# Varying a minibinder against a DUF3108 domain protein

The target is a DUF3108 domain-containing protein from Xanthomonadaceae, or possibly one domain of it: MLTLALALAPASARAQQATAATAPFIIEQTYWIKAGKELQFIGLFEKNRAPVLRARIKEGRAQWVRLTRPRFNADNEQWDLRVTIAWRDAESAVEPVSPTKAQLTTEQQIMDELIVERTEIPVHEWTASGDSAR

The starting design is a minibinder of 79 residues: MILEFPNVTALKVPYKSKKGTRWQITVIQVKAEDPKEPDKIYVYARRMRGGFFQLNIDTDAKTLDEGAELMKEAIDEFE

Folding the sequences together gives this model.
């Protein structure tokens, strides 16, 4: 899951985990999408958000982005889509340019048609891969 | 130990603006590596049920609560 971070040399892995500069700041965004709007929302994400995130990865501000959704939606309160972003650090997660009122208003009108709710929470991730010697 | 808590603390603050719109404020405190230096505070906000845009401010806040209060002021001025 930390594919871009795997460019780091194995011999330096212990030192890199000890430095704050290499520890990602991971944000998990959870979306509840209105019935019948999932493909439209995903299309909007791919058109308007994904290119920005790919640019942040190319710049080194983000390490990876992961999209997940439940395999089965058996519960009405179950979330529909998660977007998890591993920012290089907390500063990198804060975009330097705010939107205009017009940009925000237009986006809000579109999102009112597509989503029920969204949450966003910083998380800590690790892999339970067995022995810690790796 | 594989379970480590990072030197980062985050606070989520719901806020209803003076114009009645709902926002979620995120305030992030990063502990300085040098104990002589102050911690860094970052803050941004998004509309509840909003999209991809993030409202942010530059701040010299010293605490999570101070950062949240400054963002509330910025939201009301932005609107």
């Amino acid at each position: 899951m930390l594919t871009l971070a795997l460019a780091l040399a194995p011999a330096s892995a212990r030192a890199q985990q000890a430095t704050a500069a290499t520890a990602p700041f991971i944000i998990e965004q959870t979306y509840w999408i209105k019935a019948g709007k999932e493909l439209q929302f995903i299309g909007l994400f791919e058109k308007n958000r994904a290119p920005v995130l790919r640019a942040r990865i190319k710049e080194g501000r983000a390490q990876w982005v992961r999209l997940t959704r439940p395999r089965f939606n058996a519960d009405n309160e179950q979330w529909d889509l998660r977007v998890t972003i591993a920012w290089r650090d907390a500063e990198s997660a804060v975009e330097p340019v705010s939107p205009t009122k017009a940009q925000l208003t237009t986006e809000q009108q579109i999102m009112d048609e597509l989503i029920v709710e969204r949450t966003e929470i910083p998380v800590h991730e690790w892999t339970a891969s067995g022995d810690s010697a790796r | 130990m594989i379970l480590e808590f990072p030197n980062v603390t985050a606070l989520k603050v719901p806020y209803k603006s003076k114009k009645g719109t709902r926002w979620q404020i995120t305030v992030i405190q990063v502990k300085a590596e040098d104990p002589k230096e102050p911690d860094k505070i970052y803050v941004y906000a998004r509309r509840m049920r909003g999209g991809f845009f993030q409202l942010n401010i530059d701040t010299d806040a010293k605490t999570l609560d101070e950062g949240a209060e400054l963002m509330k002021e910025a939201i009301d001025e932005f609107e």

The site combines strands, helices and loops. A target strand running from Val116 to Val123 offers backbone hydrogen bonds and the charged side chains of Arg118 and Glu120, with nonpolar surface around Ile121, Pro122 and nearby Phe25. Target helices supply Phe41, Leu44 and Phe45, along with Leu104, Glu107, Gln108 and Met111, while a loop presents Val94, Glu95 and Ser98.

All structures and outcomes here are model predictions, and none comes from an experiment. Each variant carries one mutation in the binder and is compared with the reference, meaning the best design so far.

Variant 1. G51Y: a worse binder, by prediction. In the starting design, Gly51 sits in a binder loop and only grazes the target's Glu107, Met111 and Arg118. With tyrosine there, the model cannot place the binder reliably, so there are no new contacts to interpret. The loop may need the small size or backbone freedom of glycine, and Gly51 stays.

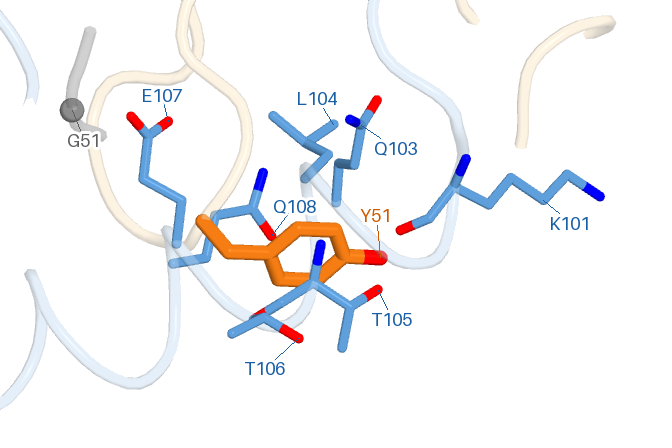
G51Y laid onto the earlier design's pose, with the old residue in gray, the new side chain in orange and target residues, including Leu104, Glu107 and Gln108, in blue. The close-ups each come from a single predicted structure, whose polar contacts are dashed; some don't hold up in repeat predictions, and the text doesn't count them.

Variant 2. In this model, I28V appears to leave the binder no better or worse at binding the target. Ile28, on the binder's third strand, rests against the target's Phe25. Valine is one carbon smaller, yet it keeps that contact and also meets the target's Ala90. Either branched, nonpolar side chain seems adequate, and the reference keeps isoleucine.

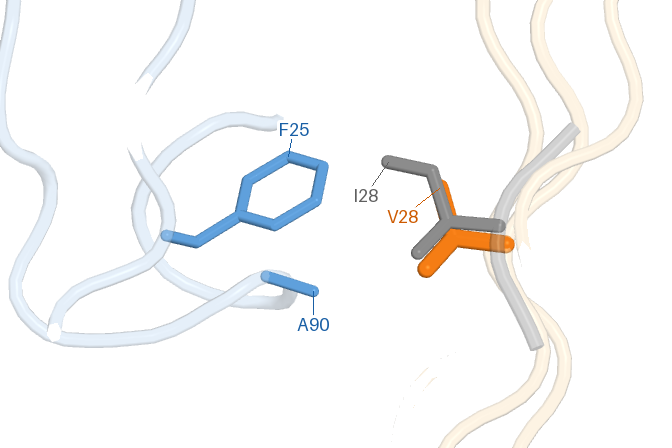
I28V beside the target's Phe25 and Ala90.

Variant 3. Our model estimates that R46I greatly boosts binding. Arg46, on the binder's fourth strand, forms a salt bridge with the target's Glu120, but it also brings positive charge close to the target's Arg49 and Arg118. Isoleucine gives up the salt bridge and lies against Arg118, Thr119 and Glu120 of the target strand. Relief from repulsion, together with packing on the carbon-rich parts of those residues, probably explains the gain.

The surroundings shift too. The backbones of binder Gly50 and Gly51 gain hydrogen bonds to target Arg118 and Tyr31, respectively, while binder Glu4, Trp23 and Phe78 give up some contacts. R46I is carried forward in the new reference.

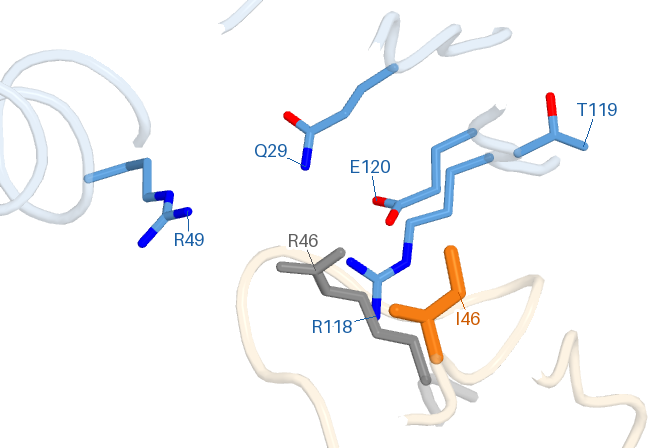
R46I with the target's Arg49, Arg118, Thr119 and Glu120.

Variant 4. The predicted outcome of Q54N for engagement of the target is no change. The binder's loop residue Gln54 hydrogen-bonds to the target backbone at Ala93 and Glu95. The shorter asparagine loses those bonds and only brushes target Pro99 and Arg118. New backbone hydrogen bonds, from binder Arg49 to target Gln108 and from binder Phe78 to target Lys101, may compensate. Gln54 is retained.

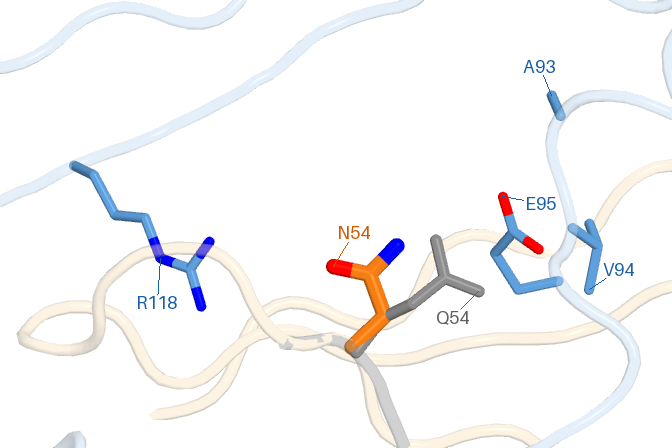
Q54N with the target's Ala93, Val94, Glu95 and Arg118.

Variant 5. The computed affinity of the L3F variant, set against the reference, comes out behind. Leu3, on the binder's first strand, has no consistent contact with the target in this reference, whereas phenylalanine reaches target Ile121 and Pro122. Elsewhere, the binder's Gly51 and Phe52 gain contacts, but its Arg47 loses both its hydrogen bond and its packing with target Gln108. The ring may win its local contact at the expense of the wider fit, and Leu3 stays.

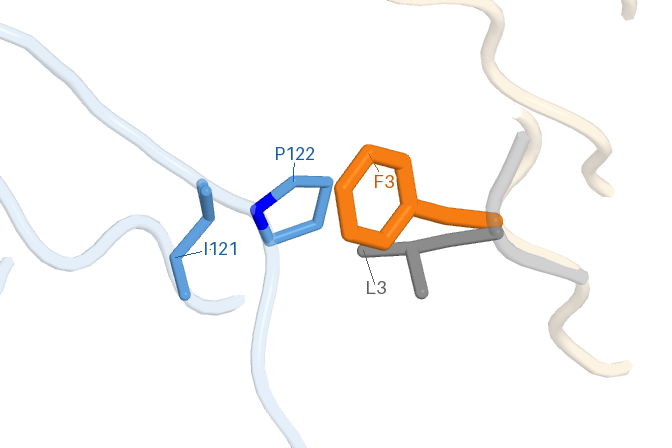
L3F next to the target's Ile121 and Pro122.

Variant 6. Judged against the reference, the Y42R variant's modelled hold on the target is neither firmer nor looser. Tyr42, on the binder's fourth strand, leans on target Glu91 and hydrogen-bonds to it. Arginine might seem a natural partner for that glutamate, but it settles against target Val94 instead, while binder Lys12 and Arg49 pick up hydrogen bonds. The exchange appears to balance out, so tyrosine remains.

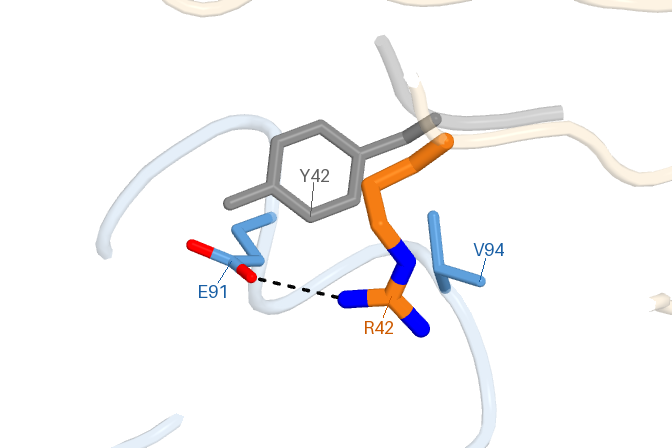
Y42R near the target's Glu91 and Val94.

Variant 7. E79D: a far worse binder, according to the model. Glu79, the binder's last residue, lightly touches target Lys101, and aspartate keeps the charge but makes no lasting contact. Farther away, binder Arg47 lets go of target Gln108, and binder Gly50 loses its backbone hydrogen bond to target Arg118. The faint contact at position 79 does not itself explain so large an effect. The reference keeps Glu79.

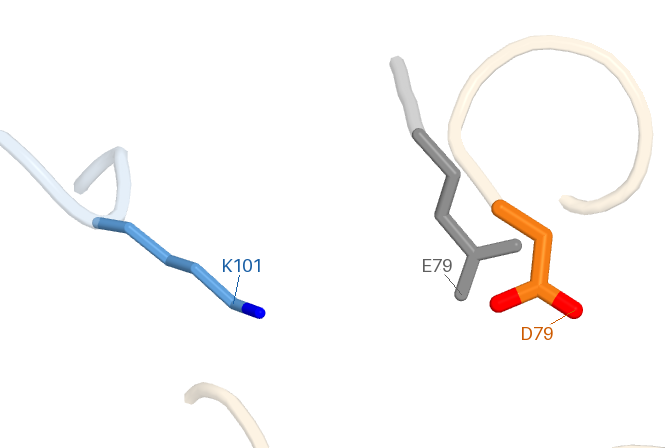
E79D with the target's Lys101.

Variant 8. In this model, I46E appears to leave the binder worse at binding the target. Glutamate replaces isoleucine's packing along the target strand with a salt bridge to Arg118, but it also sits near the target's negatively charged Glu120. This mirrors the situation with arginine at the same position. Because the target presents opposite charges side by side, either charge on the binder probably meets repulsion along with attraction. The neutral Ile46 stays.

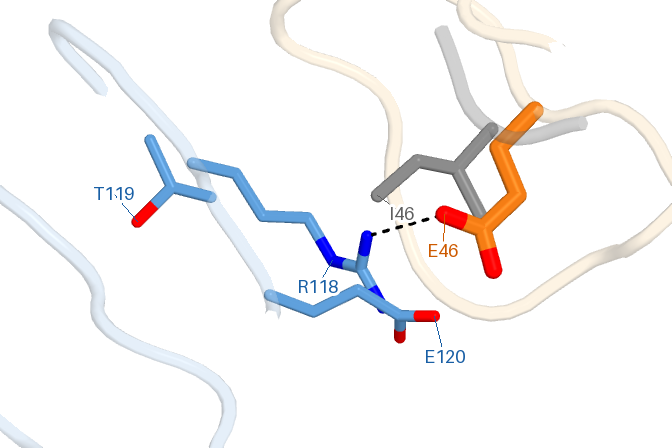
I46E alongside the target's Arg118, Thr119 and Glu120.

Variant 9. Our model estimates that F53L does not change binding. The binder's loop residue Phe53 nestles among target Pro99, Gln103, Leu104 and Glu107, and its backbone hydrogen-bonds to target Glu107 and Arg118. Leucine preserves all of these interactions, although neighboring Gln54 loses its bond to target Ala93. An aromatic ring thus seems dispensable when another sizeable nonpolar group fills the space. Phe53 is retained.

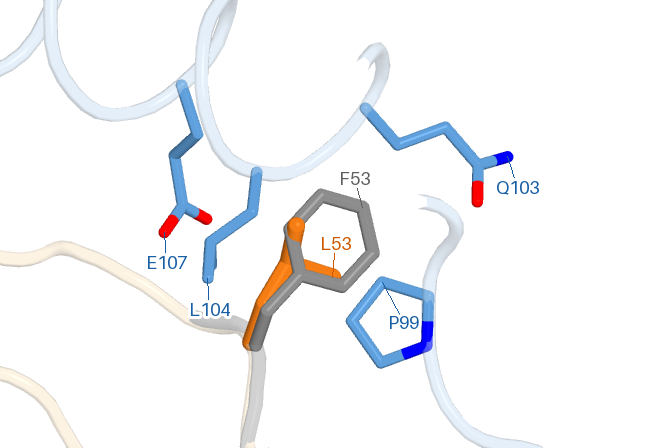
F53L among the target's Pro99, Gln103, Leu104 and Glu107.

Variant 10. The predicted outcome of G51S for engagement of the target is a large loss. In the current reference, the backbone of binder Gly51 hydrogen-bonds to target Tyr31, Glu107 and Arg118. With serine, as with tyrosine, no trustworthy bound arrangement emerges, so any explanation is tentative. That both a small and a large side chain fare poorly suggests a very tight space, or a backbone shape that only glycine adopts easily. Gly51 remains.

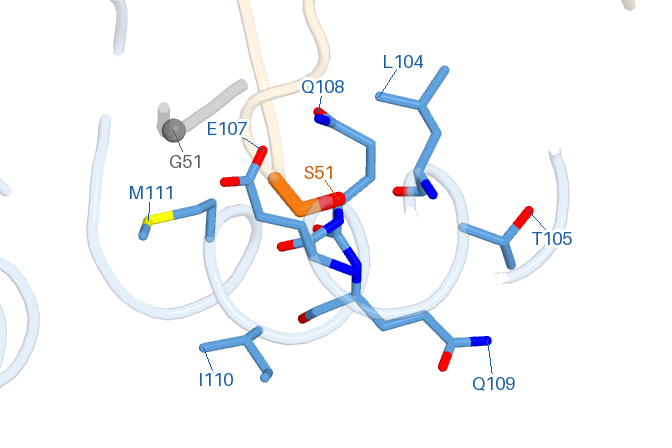
G51S laid onto the earlier design's pose, with target residues including Leu104, Glu107, Gln108 and Met111.

Variant 11. The computed affinity of the A10V variant, set against the reference, comes out ahead. Ala10, on the binder's second strand, scarcely reaches target Pro122. Valine's extra methyl groups press against both Pro122 and Phe25 of the target, plausibly filling a gap over this nonpolar patch. Nearby, binder Lys12 gains a hydrogen bond to the backbone of target Glu120 as binder Gln24 loses its own. A10V joins R46I in the reference.

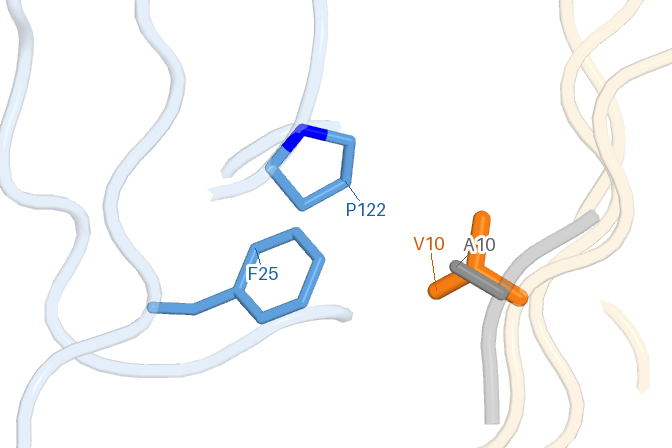
A10V with the target's Phe25 and Pro122.

Variant 12. Judged against the reference, the R47N variant's modelled hold on the target is firmer. Arg47, on the binder's fourth strand, lies against target Gln108 and hydrogen-bonds to it, while its backbone bonds to target Arg118. Asparagine drops the packing but keeps the hydrogen bonds. Binder Gln24 and Ile46 now rest on target Thr119, and Gln24 regains its bond to the backbone of target Glu120. A compact, neutral side chain may let the binder's sheet sit more snugly against the target strand. R47N is carried forward.

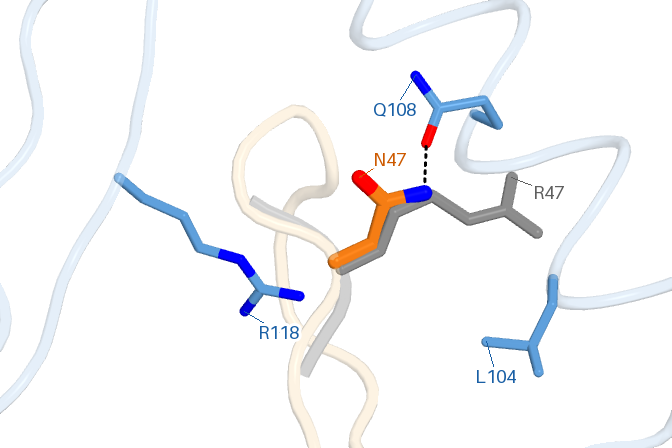
R47N with the target's Leu104, Gln108 and Arg118.

Variant 13. Q24F: a much worse binder in the prediction. Gln24, on the binder's third strand, touches target Thr119 and hydrogen-bonds to the backbone of target Glu120. Phenylalanine's side chain cannot make that bond and finds no stable contact of its own. Binder Asn47 and Gly51 also lose their bonds to target Gln108 and Tyr31, respectively, and gains such as a salt bridge from binder Lys12 to target Glu120 apparently fall short. This stretch of target backbone seems to need a polar partner, and Gln24 stays.

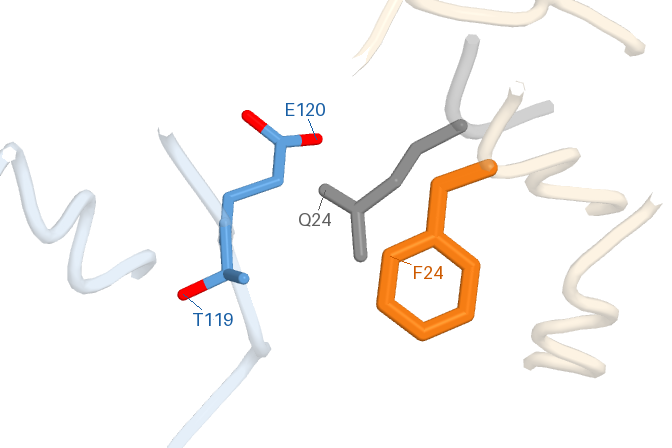
Q24F beside the target's Thr119 and Glu120.

Variant 14. In this model, V30I appears to leave binding about where it was. Val30, on the binder's third strand, just skims target Ala90, while the longer isoleucine makes fuller contact with Ala90 and Glu91. Added packing alone evidently does not ensure a better result, and the reference keeps valine.

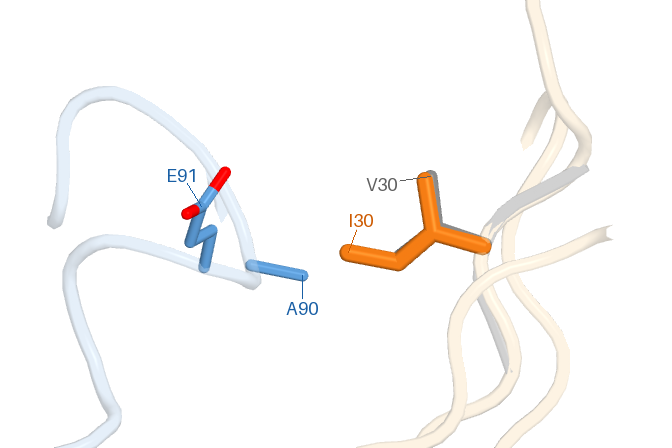
V30I near the target's Ala90 and Glu91.

Variant 15. Our model estimates that F78W makes no appreciable difference to binding. Phe78, at the end of the binder's helix, lies against target Lys101 and Leu104, with a backbone hydrogen bond to Lys101. Tryptophan reproduces these contacts without finding new partners. There appears to be room for the larger ring system but no reward for it, so Phe78 remains.

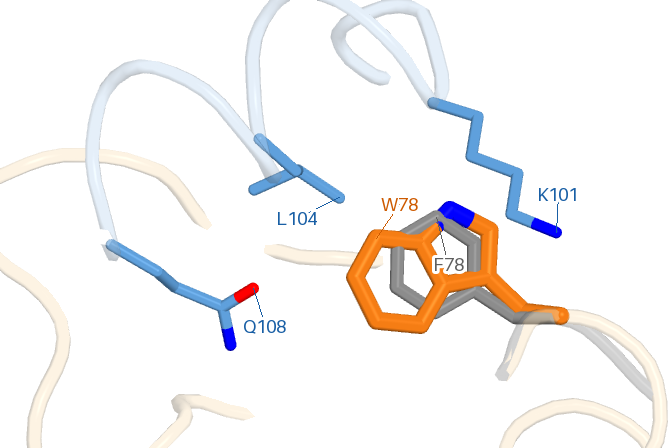
F78W with the target's Lys101, Leu104 and Gln108.

Variant 16. The predicted outcome of Q54I for engagement of the target is a loss. Isoleucine in this binder loop still rests on target Glu95, but it cannot make glutamine's hydrogen bonds to the target backbone at Ala93 and Glu95. Asparagine also lacks those bonds and comes out even, so their absence is unlikely to be the whole cause. Isoleucine brings no compensating bonds elsewhere, and its branched, nonpolar side chain may suit these polar surroundings poorly. Gln54 stays.

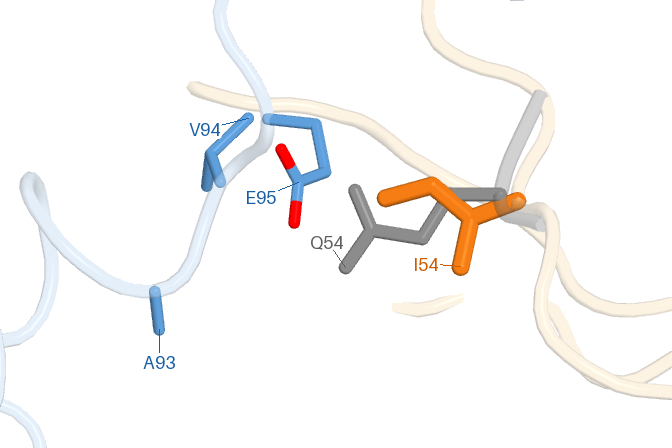
Q54I alongside the target's Ala93, Val94 and Glu95.

Variant 17. The computed affinity of the N56Q variant, set against the reference, comes out even. Asn56, on the binder's fifth strand, hydrogen-bonds to the backbone of target Glu95 and rests on target Ser98. The longer glutamine bonds to the backbone of target Pro96 instead, while the bond from the binder's backbone to Ser98 persists. The target loop seems able to accept either amide, and Asn56 is retained.

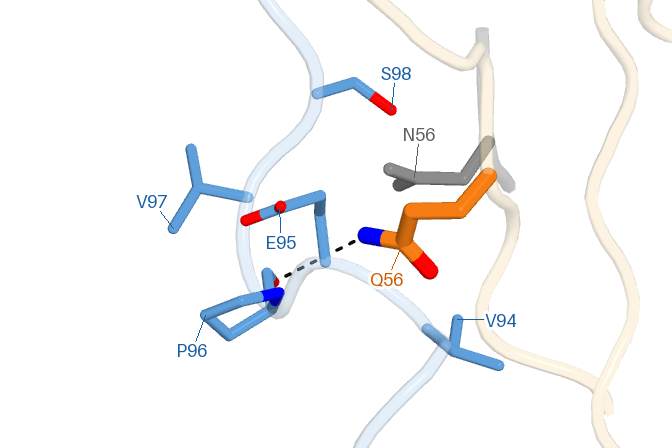
N56Q with the target's residues from Val94 through Ser98.

The best design overall is R46I+A10V+R47N. It is predicted to bind far better than the starting design, and its interface is modelled with confidence.

Its sequence is: MILEFPNVTVLKVPYKSKKGTRWQITVIQVKAEDPKEPDKIYVYAINMRGGFFQLNIDTDAKTLDEGAELMKEAIDEFE

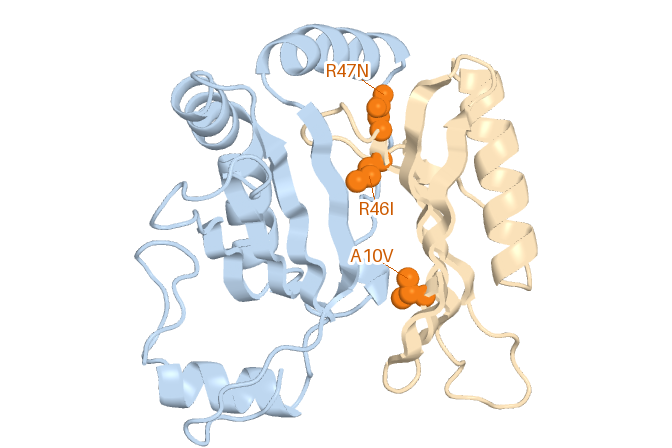
The whole final complex, with the target in pale blue, the binder in pale orange and the side chains of R46I+A10V+R47N as orange spheres.

For this target, the predictions favor a binder that fits closely along the strand from Arg118 to Pro122. Binder position 46, facing the opposite charges of target Arg118 and Glu120, does best with nonpolar isoleucine. At position 47, compact asparagine is preferred to arginine as the partner for target Gln108. Position 24 favors a polar side chain that can bond to the target backbone, and position 10 favors valine, which is large enough to reach both Phe25 and Pro122 of the target.

The binder's loop carries much of the remaining modelled interface. The predictions favor glycine at 51, a sizeable nonpolar residue such as phenylalanine or leucine at 53, and an amide at 54. Binder Phe52 sits among target Phe41, Leu44, Phe45 and Met111, although no variant tests its importance. Binder positions 28, 30, 42, 56 and 78 accept the alternatives tried without a predicted gain.

The changes to avoid in the binder, as the predictions have it, are a charge of either sign at 46, a side chain at 51, and nonpolar replacements for the glutamines at 24 and 54. They also disfavor phenylalanine at 3 and, strongly, aspartate at 79, for reasons the local contacts leave unclear.